Mutating a minibinder against a bacterial GST N-terminal domain

A tyrosine stands out at this site, set on a helix beside a proline and offering both an aromatic ring and a hydroxyl group. It belongs to the target, a bacterial GST N-terminal domain-containing protein.

Target sequence: MSMLTLYVKTGCPYCAKVLAAVEELGLTIEEKNIADDAVAEELISLGGKRQVPYLVDSERSVAMYESDDIVDYLREHYGTNPMETEGETKPAHNGEEL

Starting minibinder, 89 residues: SIVERLMRKYRKYLESLSEKDREKAVEVVKRVEENVDYPPFEMYDDLFKLLIAYLRGEKGMEAFEEFLSGFDPETREKILRIVEEVLNR

Co-folded model of the target and the binder:
Amino acid sequence: MSMLTLYVKTGCPYCAKVLAAVEELGLTIEEKNIADDAVAEELISLGGKRQVPYLVDSERSVAMYESDDIVDYLREHYGTNPMETEGETKPAHNGEEL
Amino acid sequence: SIVERLMRKYRKYLESLSEKDREKAVEVVKRVEENVDYPPFEMYDDLFKLLIAYLRGEKGMEAFEEFLSGFDPETREKILRIVEEVLNR
């Protein structure tokens, strides 16, 4: 069961950017489209703005606007992709000493 | 506001434009904000950069068509019409 919800509008390329990241990460997300006025009102109640994309992560109690921030968030918290990992290499300077 | 945020962010670039050209860029953003209600700040940021590049002579109208190609037809047509009306008049 998905704990991720993304408020979108069909034809929004910023929403498409997030959905592409969701697919790349193999995540399941519930899409709610603000073409439905009830969904738009729900979005405004939750985030305060009629803007998409808007992510709600119920598991981590996080919500946010802005596609680049959402993508960064998803990759950071769900982005350990064992199956797709191929030498993403070096977290270069994780040489912080212990 | 969106306009105030953009003017602050791009202040250096706007100084290279005439006052008339700065007013055109601001007018486009205001009209889009009044007529299209879902796009995020990121959309306005991308649009404002294109407006500045266009007004500097670095890009033509086709850059707007390309940027807008990812949008639904209704939104694309609304924004393109606004851009054309303000920039070509």

All structures and outcomes here come from computed predictions, not from binding measurements. Each design mutates the running best, which at first is the starting binder.

Problem: Binder loop residue Y38 rests against target K9, C12 and V52, and its backbone hydrogen-bonds to that of V52. What does Y38D do?

Solution: It is predicted to be harmful, and the binder has no reliable placement. A short, charged aspartate probably cannot cover the surface that the ring does.

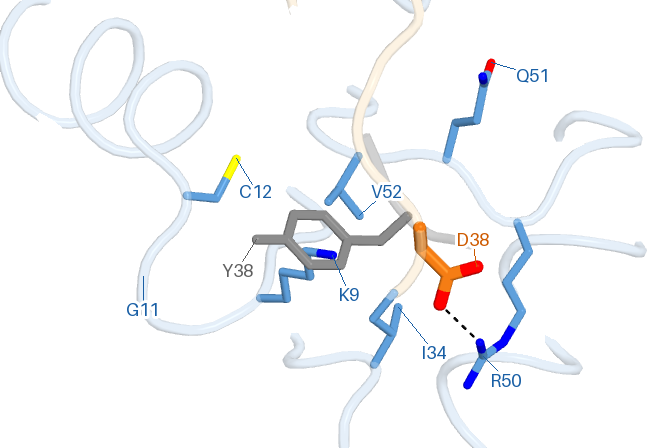
Y38D near target K9, C12 and V52, with the old side chain gray, the new one orange and target residues blue. Each close-up shows one of several predicted models, with close polar atoms joined by dashes; the discussion ignores those that don't recur across predictions.

Problem: E42, on binder helix 3, touches target Y14, E66 and S67. It hydrogen-bonds to the target's S67 side chain and S67 and D68 backbone, while its own backbone bonds to E66. How does E42G fare?

Solution: The predicted effect is negative, with no dependable bound structure. Glycine removes the side chain's bonds and may also loosen the helix.

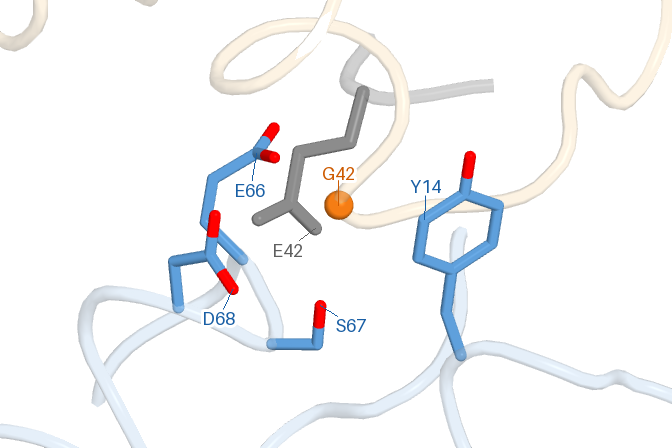
E42G with target Y14, E66, S67 and D68.

Problem: E42S shortens the same glutamate, while G70F enlarges a binder loop glycine that grazes target G11 and P13. What follows?

Solution: The pair is predicted to be harmful, leaving the new contacts uncertain. Either lost hydrogen bonds or a crowded loop could be responsible.

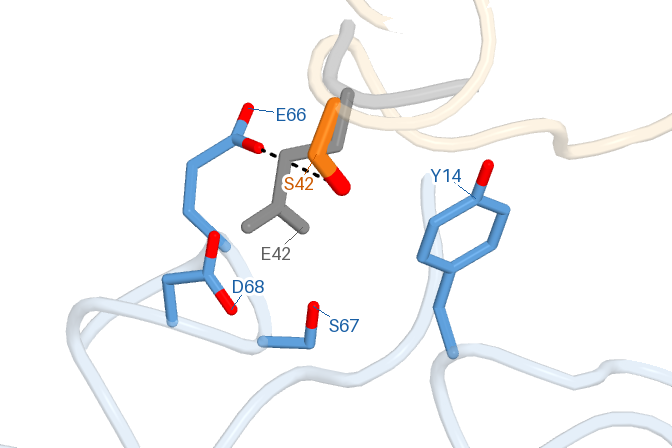
E42S beside target Y14, E66, S67 and D68.

Problem: Binder loop residue D37 forms a salt bridge with target R50. What if D37Y is combined with E42D, at the contact with target S67 and D68?

Solution: Together they have a negative predicted effect, and no clear complex emerges. Tyrosine cannot form the salt bridge and aspartate has less reach than glutamate, but their shares cannot be separated.

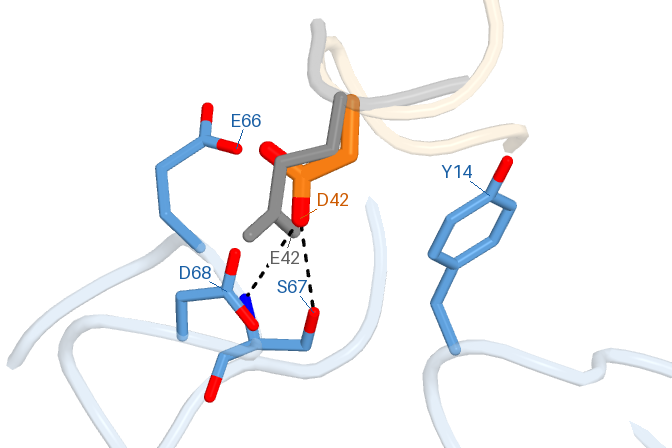
E42D with target Y14, E66, S67 and D68.

Problem: D46, on binder helix 3, hydrogen-bonds to target Y14. What is the effect of D46F?

Solution: This mutation is predicted to be harmful, and the binder's position becomes uncertain. Phenylalanine cannot take over the hydrogen bond, which likely matters.

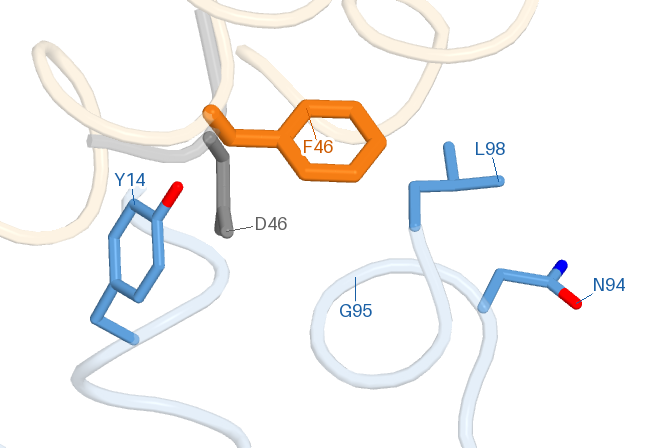
D46F with target Y14, N94, G95 and L98.

Problem: Binder P40, in the loop just before helix 3, lies against target Y14. How does P40K compare?

Solution: Its predicted effect is negative, with no trustworthy arrangement of the chains. A flexible, charged lysine may be a poor substitute for compact proline against an aromatic ring.

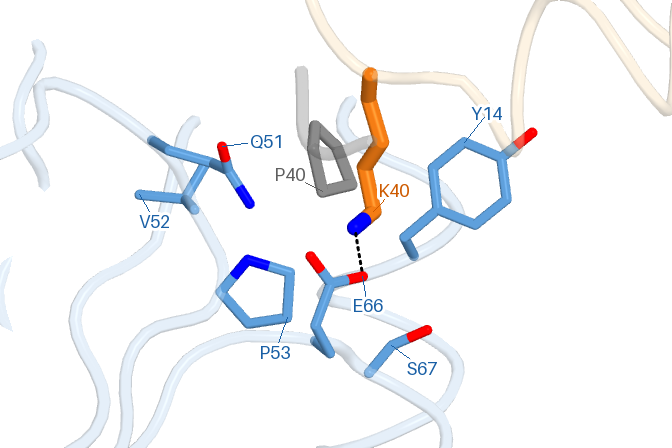
P40K among target Y14, Q51, V52 and E66.

Problem: D46K reverses the charge of the binder residue that hydrogen-bonds to target Y14. What happens?

Solution: The reversal is predicted to be harmful, and the new contacts are unclear. Lysine cannot accept a hydrogen bond from the tyrosine hydroxyl, as aspartate presumably does.

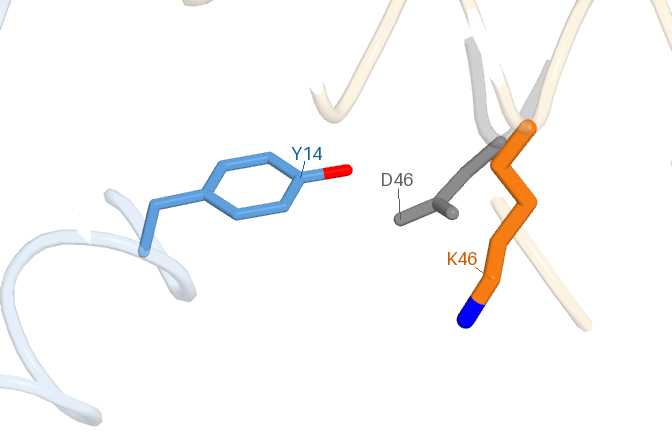
D46K beside target Y14.

Problem: M43, on binder helix 3, presses against target Y14. What does M43V do?

Solution: The predicted effect is negative, and the binder finds no settled position. Valine is shorter and less suited to helices, so reach or helix stability may suffer.

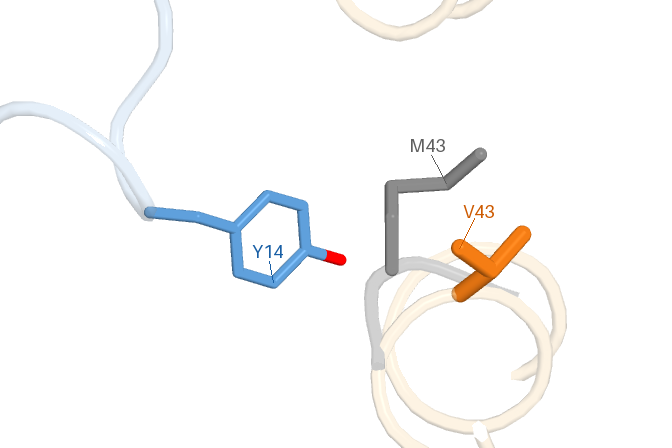
M43V beside target Y14.

Problem: How does E42S fare alone, replacing the binder glutamate that bonds to target S67 and D68?

Solution: It is predicted to be harmful even without G70F, whose own effect stays unknown. No reliable complex is available, but serine is probably too short to reproduce glutamate's bonds.

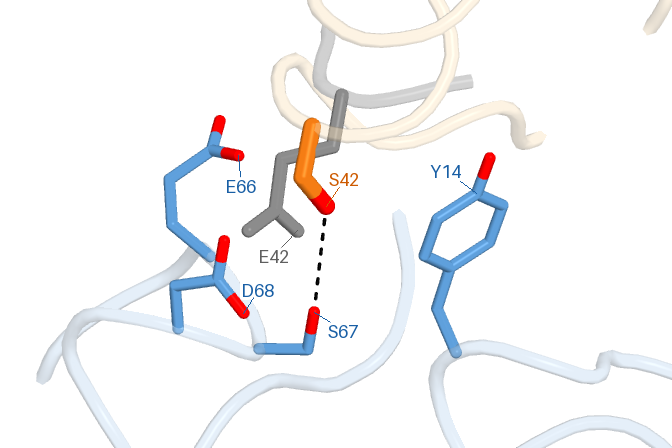
E42S with target Y14, E66, S67 and D68.

Problem: Binder P40 and M43 both contact target Y14. What comes of P40D with M43I?

Solution: This design has a negative predicted effect and an uncertain placement. Added charge or a branched side chain could disturb packing around the tyrosine, though neither mutation is tested alone.

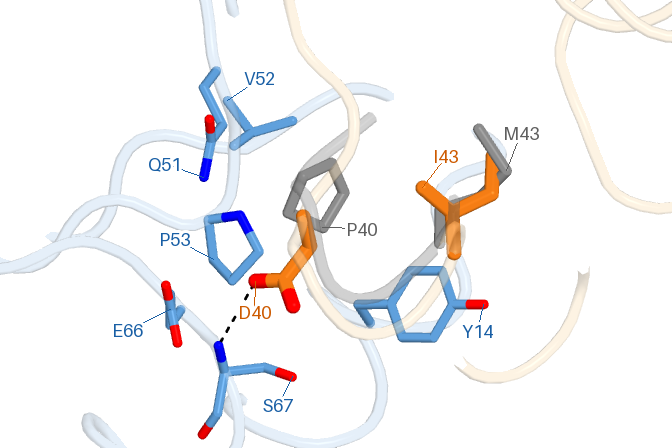
P40D and M43I near target Y14, V52 and E66.

Problem: Y13, on binder helix 1, has no lasting contact with the target. What does Y13F change?

Solution: It is predicted to be helpful, and this design becomes the running best. The phenylalanine makes no steady contact either, so the interface does not explain the gain.

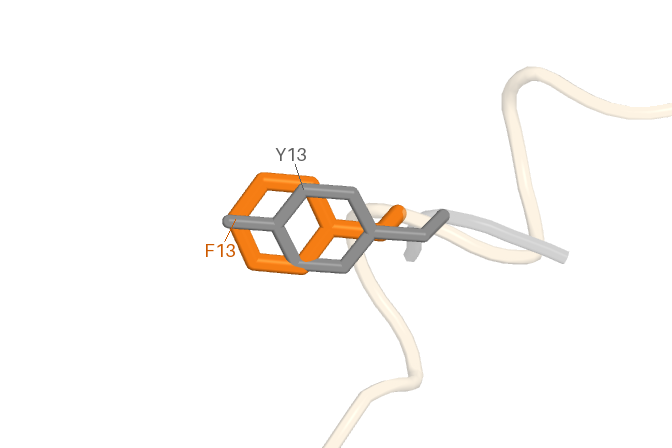
Y13F, with no target residue near enough to draw.

Problem: With Y13F carried forward, D46M replaces the binder aspartate that bonds to target Y14. What is the result?

Solution: The predicted effect is strongly negative, with no dependable complex. Methionine joins phenylalanine and lysine in suggesting that this position needs a short, strong hydrogen-bond acceptor.

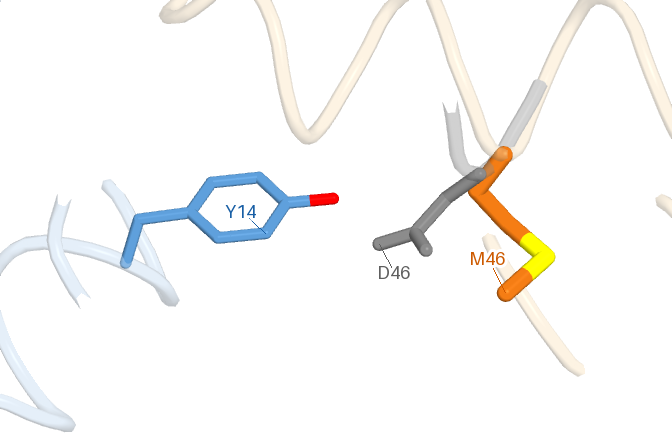
D46M beside target Y14.

Problem: Y38R puts arginine in place of the binder ring that covers target K9, C12 and V52. How does it fare?

Solution: It is predicted to be very harmful, and its contacts cannot be assigned. Since both charges lose here, the missing ring is the likelier cause.

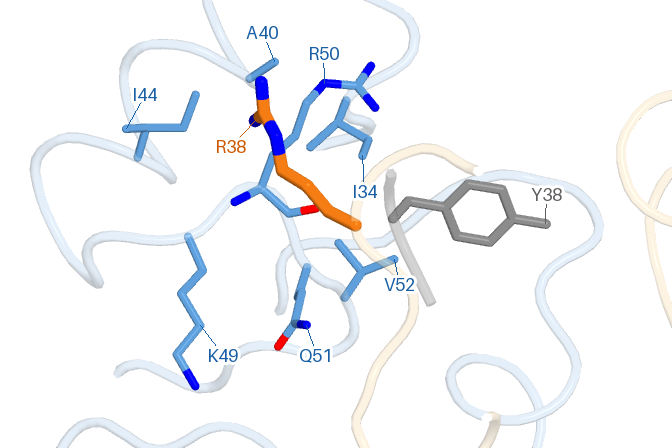
Y38R overlaid on the earlier design's pose, near target I34, R50, Q51 and V52.

Problem: Neither L55 on binder helix 3 nor E58 in the following loop consistently touches the target. What do L55F and E58K do together?

Solution: Their predicted effect is positive, and both enter the running best. Neither gains a stable target contact, so the cause is unclear and the credit belongs to the pair.

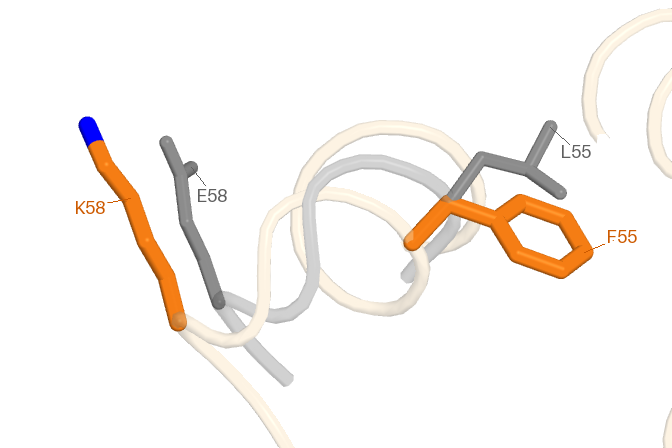
L55F and E58K, with no target residue within drawing range.

Problem: Binder loop residue F71 leans on target P13 and Y14. What follows from F71V?

Solution: The mutation is predicted to be highly harmful, leaving no clear binding position. Valine is hydrophobic too, but probably too small to cover this patch.

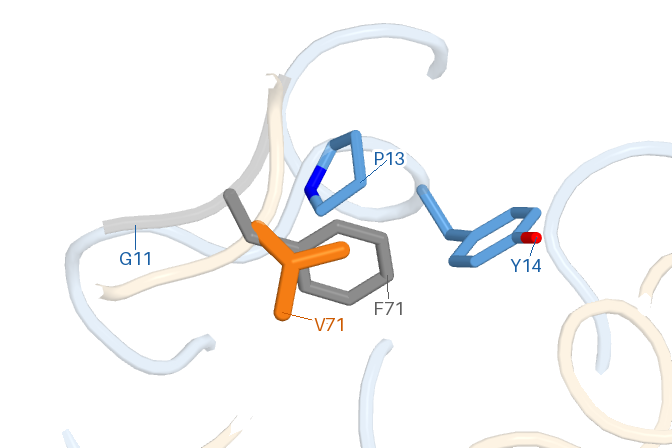
F71V with target G11, P13 and Y14.

Problem: M43Y places an aromatic ring where the binder's methionine meets target Y14. What is the effect?

Solution: A large negative effect is predicted, and the bound arrangement is uncertain. With valine also losing, methionine's slim, flexible shape seems to matter.

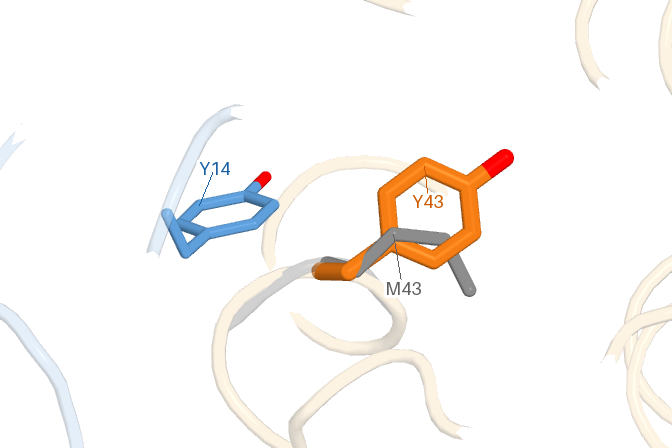
M43Y beside target Y14.

Problem: Binder E42 bonds to the backbone of target S67 and D68 while lying near the like charges of target E66 and D68. What does neutralizing it with E42Q do?

Solution: It is predicted to be very harmful. Glutamine keeps the contact with target Y14 and the bond to E66, and it bonds to the S67 and D68 side chains, but the bonds to their backbone disappear. These residues begin a target helix, where exposed backbone NH groups favor a negative partner, and that attraction apparently outweighs the nearby repulsion.

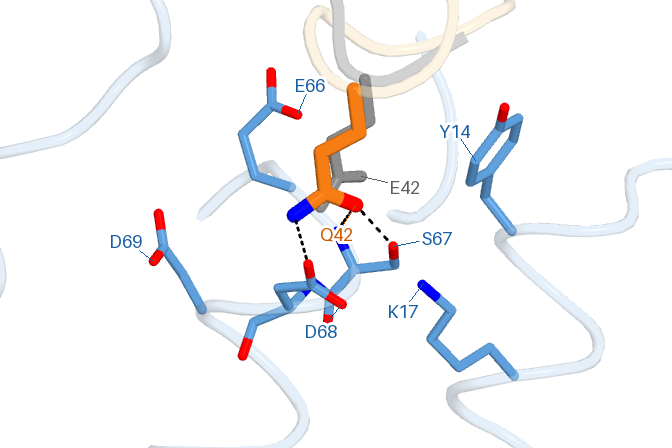
E42Q among target Y14, E66, S67 and D68.

Problem: Binder loop residue P39 only brushes target Q51 and V52. How does P39L fare?

Solution: The predicted effect is strongly positive, making this the running best. Leucine merely grazes target Q51, so contacts do not account for the gain. Removing the proline may let the loop settle more comfortably.

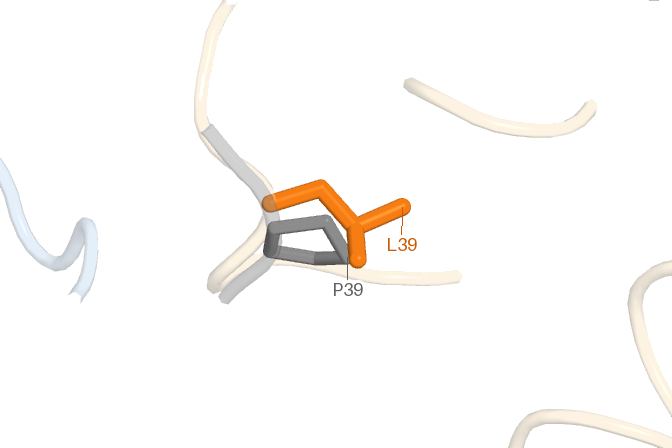
P39L, with no target residue close enough to draw.

The best design overall carries Y13F, P39L, L55F and E58K. It is predicted to be far better than the start, with a confidently modelled interface whose contacts are nearly unchanged.

Final sequence: SIVERLMRKYRKFLESLSEKDREKAVEVVKRVEENVDYLPFEMYDDLFKLLIAYFRGKKGMEAFEEFLSGFDPETREKILRIVEEVLNR

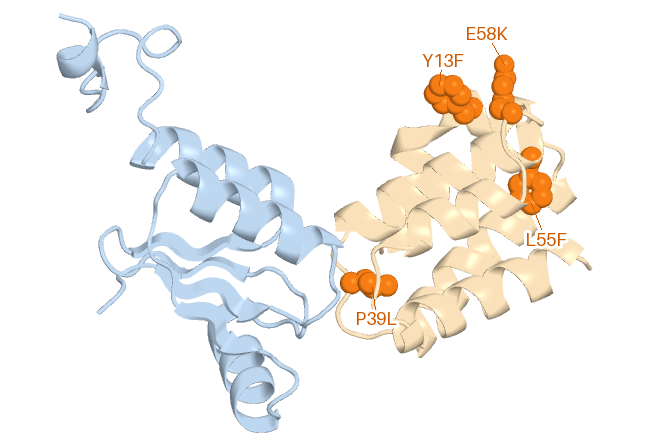
The final complex, with the target pale blue, the binder pale orange and side chains that differ from the start as orange spheres.

The predictions favor a binder that surrounds target Y14 with a compact proline at position 40, a flexible methionine at 43 and a hydrogen-bonding aspartate at 46. They also favor glutamate at binder position 42, facing the backbone of target S67 and D68, and aromatic rings at binder positions 38 and 71, against target K9, C12 and V52 and target P13 respectively. Binder D37 keeps its salt bridge to target R50, though it is never mutated alone, and the backbones of binder F41 and D72 bond to target E66 and G11.

The predictions disfavor shrinking or neutralizing binder E42, trading those rings for charged or small residues, and the replacements tried around target Y14. They favor keeping this core and making changes at its edge or away from it, most clearly leucine at binder position 39.